User: The target is a GmrSD restriction endonucleases N-terminal domain-containing protein from Bosea sp. RAC05.

Target sequence: MDVLRDVAAGKLVPASFQRPYVWRGPDVEAFWTSITKEWPIGSILIWEPDASVDVSRVGRTRLGPIEPAGEPKGIILDGQNRLATFAWSLRMPGDPMPDLSLLSEAEREVWGSKQLFVFDTHERRARFAHEDEVMGEHLIVPAGIVHDSTKLWPFIRKREKQIDISDEAITWLDHFGKAVRSAQCTTTILDRASPADALDAFRHIARVGVPMSEQDFADAMAWALEDAPAAPSL

Starting nanobody, numbered sequentially: EVQLQASGGGLVQPGGSLRLSCAASGIVSDIDLTSWYRQAPGKQREVVATIDSGDRTDYQDSVEGRFTISRDMAKNTVYLQMNSLKPEDTAVYFCNAGILSRGKREYWGQGTQVTVSS

Computed backbone of the complex, before any changes:
């Protein structure tokens, strides 16, 4: 719950030396299927650096379409595809896109054509939709905003002025809103961690499933912290 | 099934502060968000601040930085701290609870008068 709030608030960015977003349509659908069935969506590793670290040097400038307004609270070391997918799923019709030249290949394929991920209350399913469909004849809701009633309610009120919305559509939608708000995302926070501690944590997690090599991570950390001591050996 | 009791209004000088309270009773576990609205004489009721069950907040531009919405879950009460009050903040203030999963989706409290006079 709290990590998804931090995503929506623009407080988290991926590490600058992580692989780019690689999820495709089926991965996005599987992510949202897990949330709507209240299944665990996996573990997340967040680094909140100590004061000696310049976060602008170790973090990317955005997570999905979201650019932080100020200095990020934390750096995502594991789980960036899941968190970026949630961030992309917060987009509304007409929201600006990042410069397409700055998107990963996967981001351009899935999100670059102005596709949104939505709950379709007429077809009773979660699906991709072009943004032009969202303000049409049926209540179609960007999937991510259901976690935040301060965004969902104005959207529903606007749509109620434009179309007839049945109680059944609202009940169906509310079921998924509750599932998103209760989504279980195991989050480990390395609070005020040094670069050496962050590397140790990444090394442990990387051996169980992250494709970036430990040496590549160590080299990237050393480069990003150019006046810091040499990265510990892996 | 949800009853809202708004209180804390009054007369205050410009630059002063007031804290409004909206106490909820009844089936309060279903409340998705609570909002403060205000209605000045001759004007339409407008939303001022909103807080949801996860403590996400949203503010009207004219009050952001001066007003703070918060809640006390133990007391089922939502507060609006109004600082640096201006004559244009003079209005009747109403609290509103939204419950998405119900046929009646909004509940209103009685108004409380706020007057900022020079």
């Amino acid at each position: 719950m709290d990590v998804l709030r931090d995503v929506a608030a623009g407080k988290l960015v991926p590490a600058s030396f992580q692989r780019p977003y690689v999820w495709r349509g089926p991965d996005v659908e599987a992510f949202w299927t897990s949330i709507t069935k209240e299944w665990p969506i996996g573990s997340i590793l967040i680094w909140e650096p100590d004061a000696s670290v310049d976060v602008s040097r170790v973090g990317r400038t955005r997570l999905g379409p979201i650019e932080p307004a100020g200095e990020p609270k934390g750096i995502i070391l594991d789980g960036q595809n899941r968190l970026a997918t949630f961030a992309w799923s917060l987009r509304m019709p007409g929201d600006p896109m990042p410069d397409l030249s700055l998107l990963s290949e996967a981001e351009r394929e899935v999100w670059g054509s102005k596709q949104l991920f939505v709950f379709d209350t007429h077809e009773r399913r979660a699906r991709f939709a072009h943004e032009d469909e969202v303000m049409g004849e049926h209540l179609i809701v960007p999937a991510g905003i259901v976690h935040d009633s301060t965004k969902l309610w104005p959207f529903i009120r606007k749509r109620e002025k434009q179309i007839d919305i049945s109680d059944e559509a609202i009940t169906w939608l509310d079921h998924f809103g509750k599932a998103v708000r209760s989504a279980q995302c195991t989050t480990t926070i390395l609070d005020r961690a040094s670069p050496a501690d962050a590397l140790d944590a990444f090394r442990h997690i990387a051996r169980v499933g992250v494709p970036m090599s430990e040496q590549d991570f160590a080299d990237a950390m050393a480069w990003a912290l150019e006046d810091a001591p040499a990265a510990p050996s892996l | 099934e949800v009853q809202l009791q708004a209180s804390g209004g009054g007369l205050v000088q410009p630059g002063g502060s007031l804290r409004l309270s909206c106490a909820a009773s009844g089936i309060v576990s279903d409340i998705d968000l609570t909002s403060w609205y205000r209605q000045a004489p001759g004007k339409q009721r407008e939303v001022v601040a909103t807080i949801d069950s996860g403590d996400r907040t949203d503010y009207q531009d004219s009050v952001e930085g001066r007003f703070t919405i918060s809640r006390d879950m133990a007391k089922n009460t939502v507060y609006l701290q109004m600082n640096s009050l201006k004559p244009e903040d003079t209005a009747v203030y109403f609290c509103n609870a939204g419950i998405l999963s119900r046929g009646k989706r909004e509940y209103w409290g009685q108004g409380t008068q706020v007057t900022v006079s020079s």

Model: All structures and outcomes here are computed predictions, untested by experiment.

User: The first round is L33→Y + R105→S. In the binder, L33 rests on target S149 and W153, while R105 contacts target W153 and I170 and salt-bridges E160 and D167. What happens?

Model: Predicted binding is essentially unchanged, so the starting design remains the incumbent. The binder shifts, Y33 hydrogen-bonds to target W153, and S105 has no lasting contact. A new salt bridge from binder D58 to target K151 may help offset those lost.

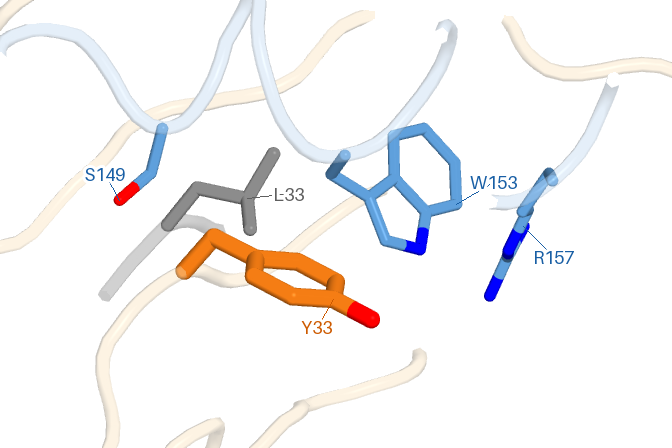
L33→Y beside target S149, W153 and R157, with the old side chain gray, the new orange and target residues blue. Only one of the repeated predictions is pictured each time, with dashes for its possible hydrogen bonds; the text follows the consensus of the predictions, so the two can differ.

User: What about N96→H + I99→K in CDR3? The old residues graze target R157 and W153, respectively.

Model: Predicted affinity increases, and both substitutions are carried forward. The new side chains still only graze the same partners. Binder E106 now lies against target W153, but the contacts do not clearly explain the gain.

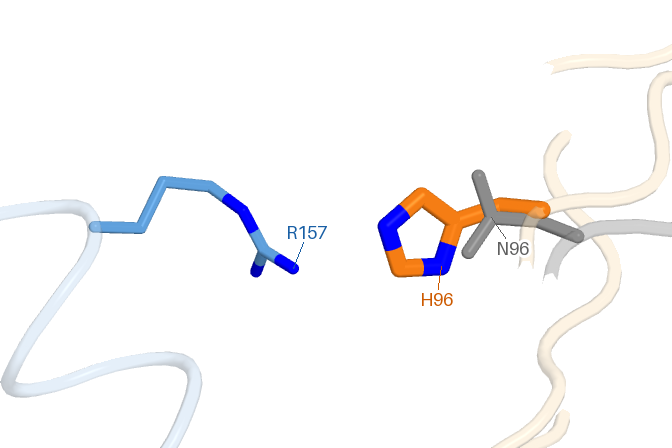
N96→H near target R157.

User: Next is G98→S + K99→N + S101→D in CDR3. G98 and K99 brush target W153, and S101 brushes target I170.

Model: Predicted binding is greatly reduced, and the incumbent stays. No reliable pose emerges. Possibly the loop needs glycine's flexibility, or D101 is repelled by the acidic residues around target I170.

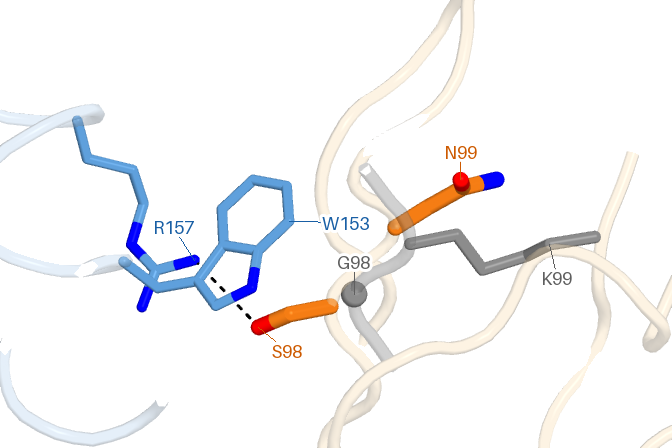
G98→S + K99→N near target W153 and R157.

User: And G54→D + S101→R? In CDR2, G54 hydrogen-bonds through its backbone to target R5, while S101 just reaches target I170.

Model: Predicted binding is improved, making this the incumbent. D54 keeps the backbone bond and salt-bridges target R181, while R101 pairs with target D174. Binder D32 also escapes its like-charge approach to D174. Better charge matching probably helps, though neither substitution is tested alone.

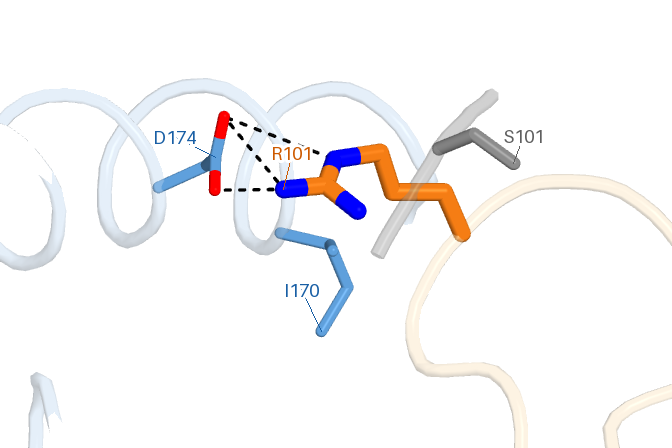
S101→R beside target I170 and D174.

User: How does D32→N + H96→N fare? D32 in CDR1 skims target S149, and H96 now leans on target W153.

Model: Predicted affinity decreases, so neither is kept. N32 makes only light contact, and N96 hydrogen-bonds to target R157. Binder K99 loses its backbone bond to target W153, and binder L100 leaves target L152 and I156, suggesting a less snug CDR3.

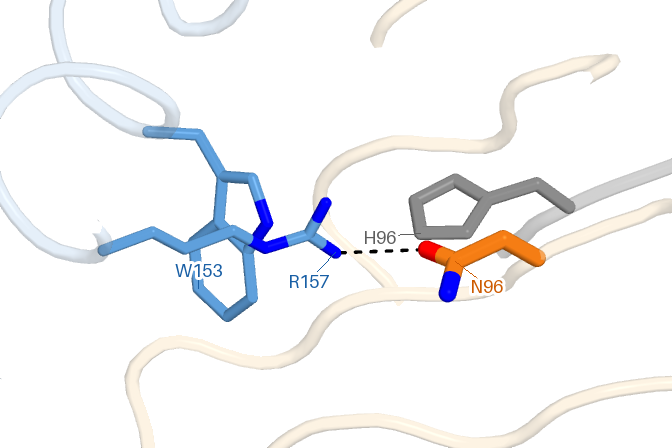
H96→N beside target W153 and R157.

User: Consider R56→L + G98→W + E106→V. R56 in CDR2 contacts target D148 and the like-charged R5. G98 grazes target W153, while E106 rests on that ring and salt-bridges target R157.

Model: The incumbent holds, as predicted binding is reduced. In a shifted pose, L56 meets target K178 and R181, W98 covers target W153, I156 and R157, and V106 has no stable partner. The added packing apparently cannot replace the lost polar interactions.

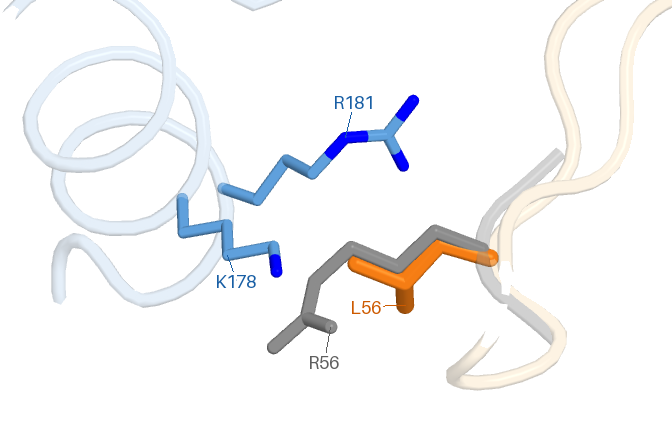
R56→L near target K178 and R181, with the old binder overlaid on the new pose.

User: What of D54→E + L100→F + R105→K? D54 bonds to target R5 and R181, and L100 nestles against target L152, W153 and I156. R105 engages target W153 and R157 and salt-bridges E160.

Model: Predicted affinity decreases, and the set is dropped. E54 scarcely reaches target R181, F100 lies on target W153 and R157, and K105 makes no persistent contact. Losing the salt bridges and leucine's fit may each contribute.

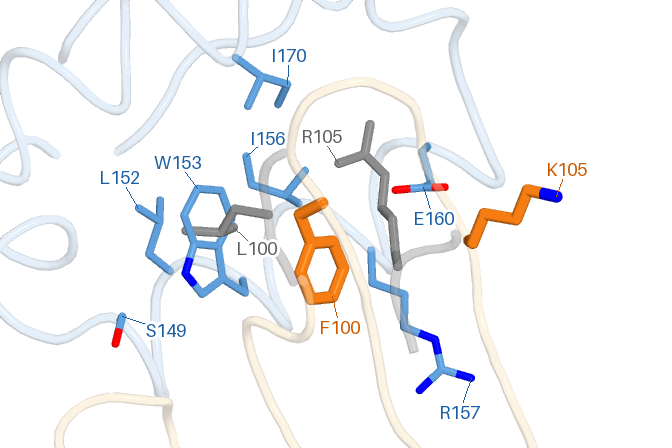
L100→F + R105→K among target L152, W153, I156, R157 and E160.

User: Next comes L33→W + G98→F. L33 in CDR1 sits against target W153, which G98 only brushes.

Model: Predicted binding is reduced, leaving the incumbent in place. Both new rings reach target W153, and W33 also meets target S149 and R181. The pose moves and binder D54 loses its bond to target R5, so the extra bulk may displace CDR2.

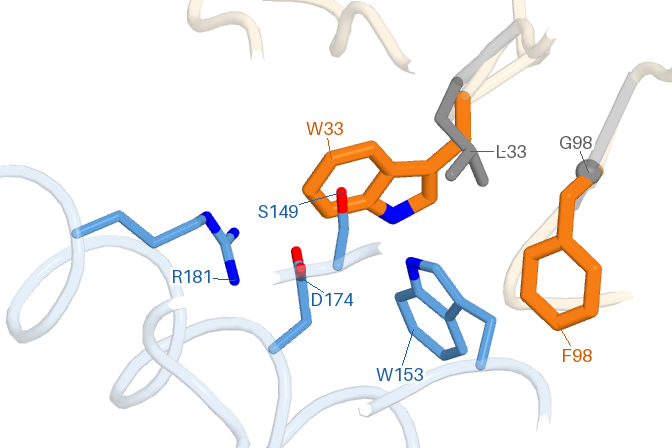
L33→W + G98→F near target S149, W153, D174 and R181, with the old binder overlaid on the new pose.

User: What does D32→N + R56→G do? D32 lightly touches target S149, and R56 lies against target R5 and D148.

Model: Predicted affinity decreases sharply, and the pair is discarded. The binder cannot be placed with confidence. Glycine may remove useful packing and loosen CDR2, although D32→N could share responsibility.

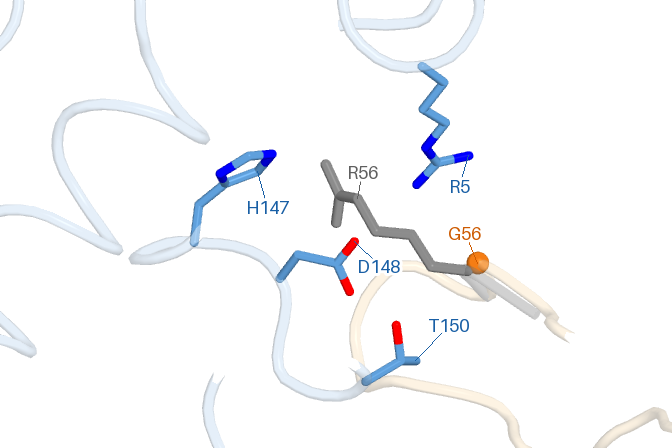
R56→G near target R5, H147, D148 and T150, with the variant overlaid on the earlier pose.

User: And D52→P + L100→F + R105→T? D52 in CDR2 touches target S149 and T150, near the like-charged D148. L100 contacts target L152, W153 and I156, and R105 contacts target W153, R157 and E160.

Model: This round leaves predicted binding about the same, and the incumbent stays. The pose shifts, with P52 skimming target S149, F100 on target W153 and R157, and T105 disengaged. Relief of repulsion from target D148 might balance the lost contacts.

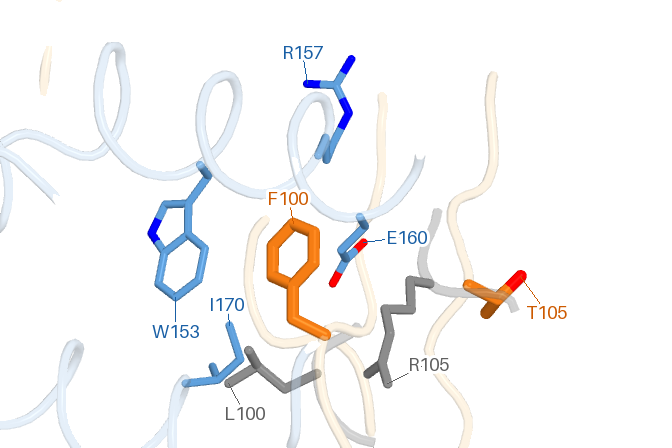
L100→F + R105→T near target W153, R157, E160 and I170, with the old binder overlaid on the new pose.

User: How about D52→N + E106→Y? D52 sits by target D148, S149 and T150, while E106 touches target W153 and pairs with R157.

Model: Predicted binding is reduced, so both are set aside. N52 hydrogen-bonds to target S149, and Y106 lies along target W153 and R157 and hydrogen-bonds to E160. These gains may be outweighed by losing the salt bridge to target R157 and contacts from binder H96, K99 and L100.

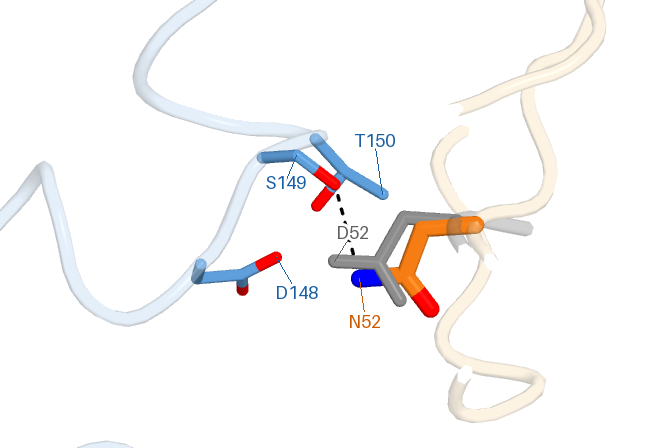
D52→N beside target D148, S149 and T150.

User: What follows from L33→V + T50→A + G98→K? L33 rests on target W153, G98 grazes it, and T50 in CDR2 meets target T150.

Model: There is a large decrease in predicted affinity, and nothing is kept. With no dependable pose, the cause is uncertain. Smaller side chains may leave gaps, or K98 may be repelled by target R157.

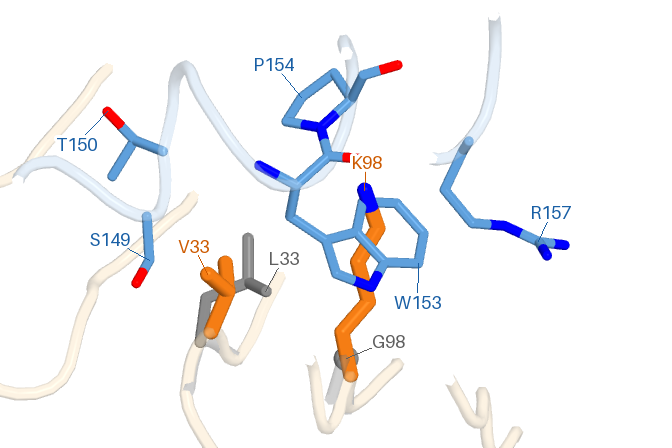
L33→V + G98→K near target S149, T150, W153, P154 and R157, with the variant overlaid on the earlier pose.

User: Take R56→K + K99→P + R101→S. R56 contacts target R5 and D148, the K99 backbone bonds to target W153, and R101 salt-bridges target D174.

Model: Predicted binding is strongly reduced, and the incumbent stands. No trustworthy pose shows why. Serine cannot form the salt bridge, proline may distort CDR3, and lysine lacks arginine's flat packing surface.

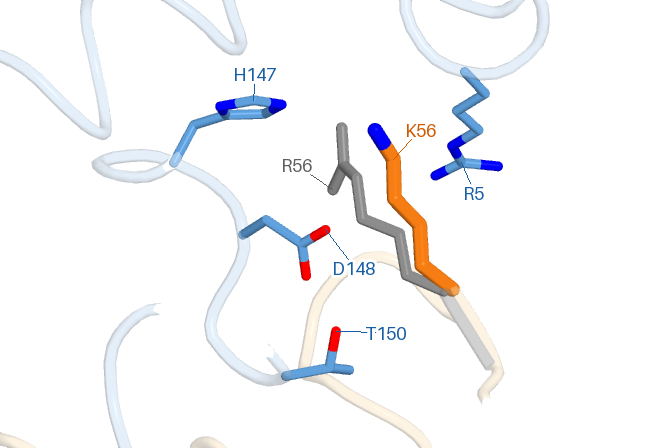
R56→K near target R5, H147, D148 and T150, with the variant overlaid on the earlier pose.

User: What about K99→R + R102→Y + R105→K in CDR3? The K99 and R105 backbones bond to target W153, R105 also contacts target R157 and E160, and R102 brushes target D167.

Model: Predicted affinity increases, and this becomes the incumbent. R99 and K105 only graze target W153, but the Y102 backbone hydrogen-bonds to target T171. Binder Y37 bonds to target R157, and binder D32 salt-bridges target K178, though it again nears D174. The benefit may come from the loop settling differently, with no single substitution isolated.

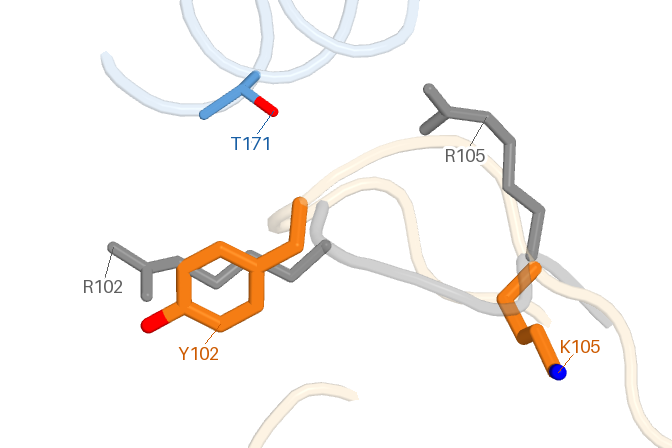
R105→K + R102→Y with target T171, the old binder overlaid on the new pose.

User: Which design is best overall, and what does this target want?

Model: The best carries G54→D + N96→H + I99→R + S101→R + R102→Y + R105→K, and its predicted binding is greatly improved over the start, with a confidently modelled interface.

Final sequence: EVQLQASGGGLVQPGGSLRLSCAASGIVSDIDLTSWYRQAPGKQREVVATIDSDDRTDYQDSVEGRFTISRDMAKNTVYLQMNSLKPEDTAVYFCHAGRLRYGKKEYWGQGTQVTVSS

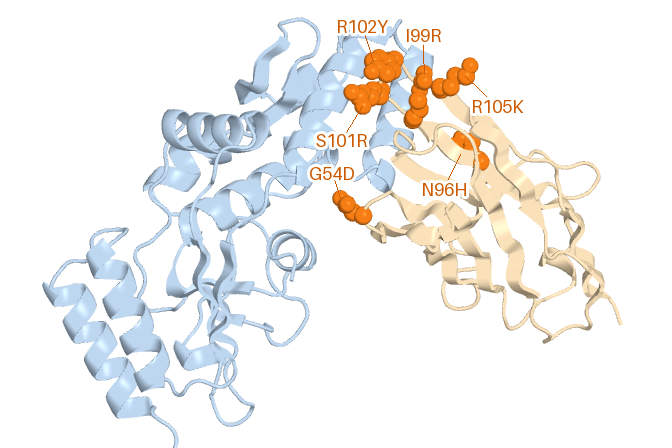
The final complex, with the target pale blue, the binder pale orange and side chains that differ from the start as orange spheres.

The predictions favor moderately sized hydrophobic side chains around target W153. Binder L33 and L100 both rest on it, with L100 also reaching target L152, I156 and I170.

Around that center, they favor complementary charges. Binder D32, D54 and E106 pair with target K178, R181 and R157, respectively, and binder R56 and K104 with target D148 and E160. Framework Y37 hydrogen-bonds to target R157, and the backbone of binder Y102 and G103 to target T171.

They also favor keeping binder G98, R56 and E106, since every variant replacing one has reduced predicted binding, though always alongside other substitutions. Binder position 105 appears more tolerant. The trades to avoid are crowding target W153 with large rings at binder position 98 and giving up the salt bridge to target R157 for extra packing.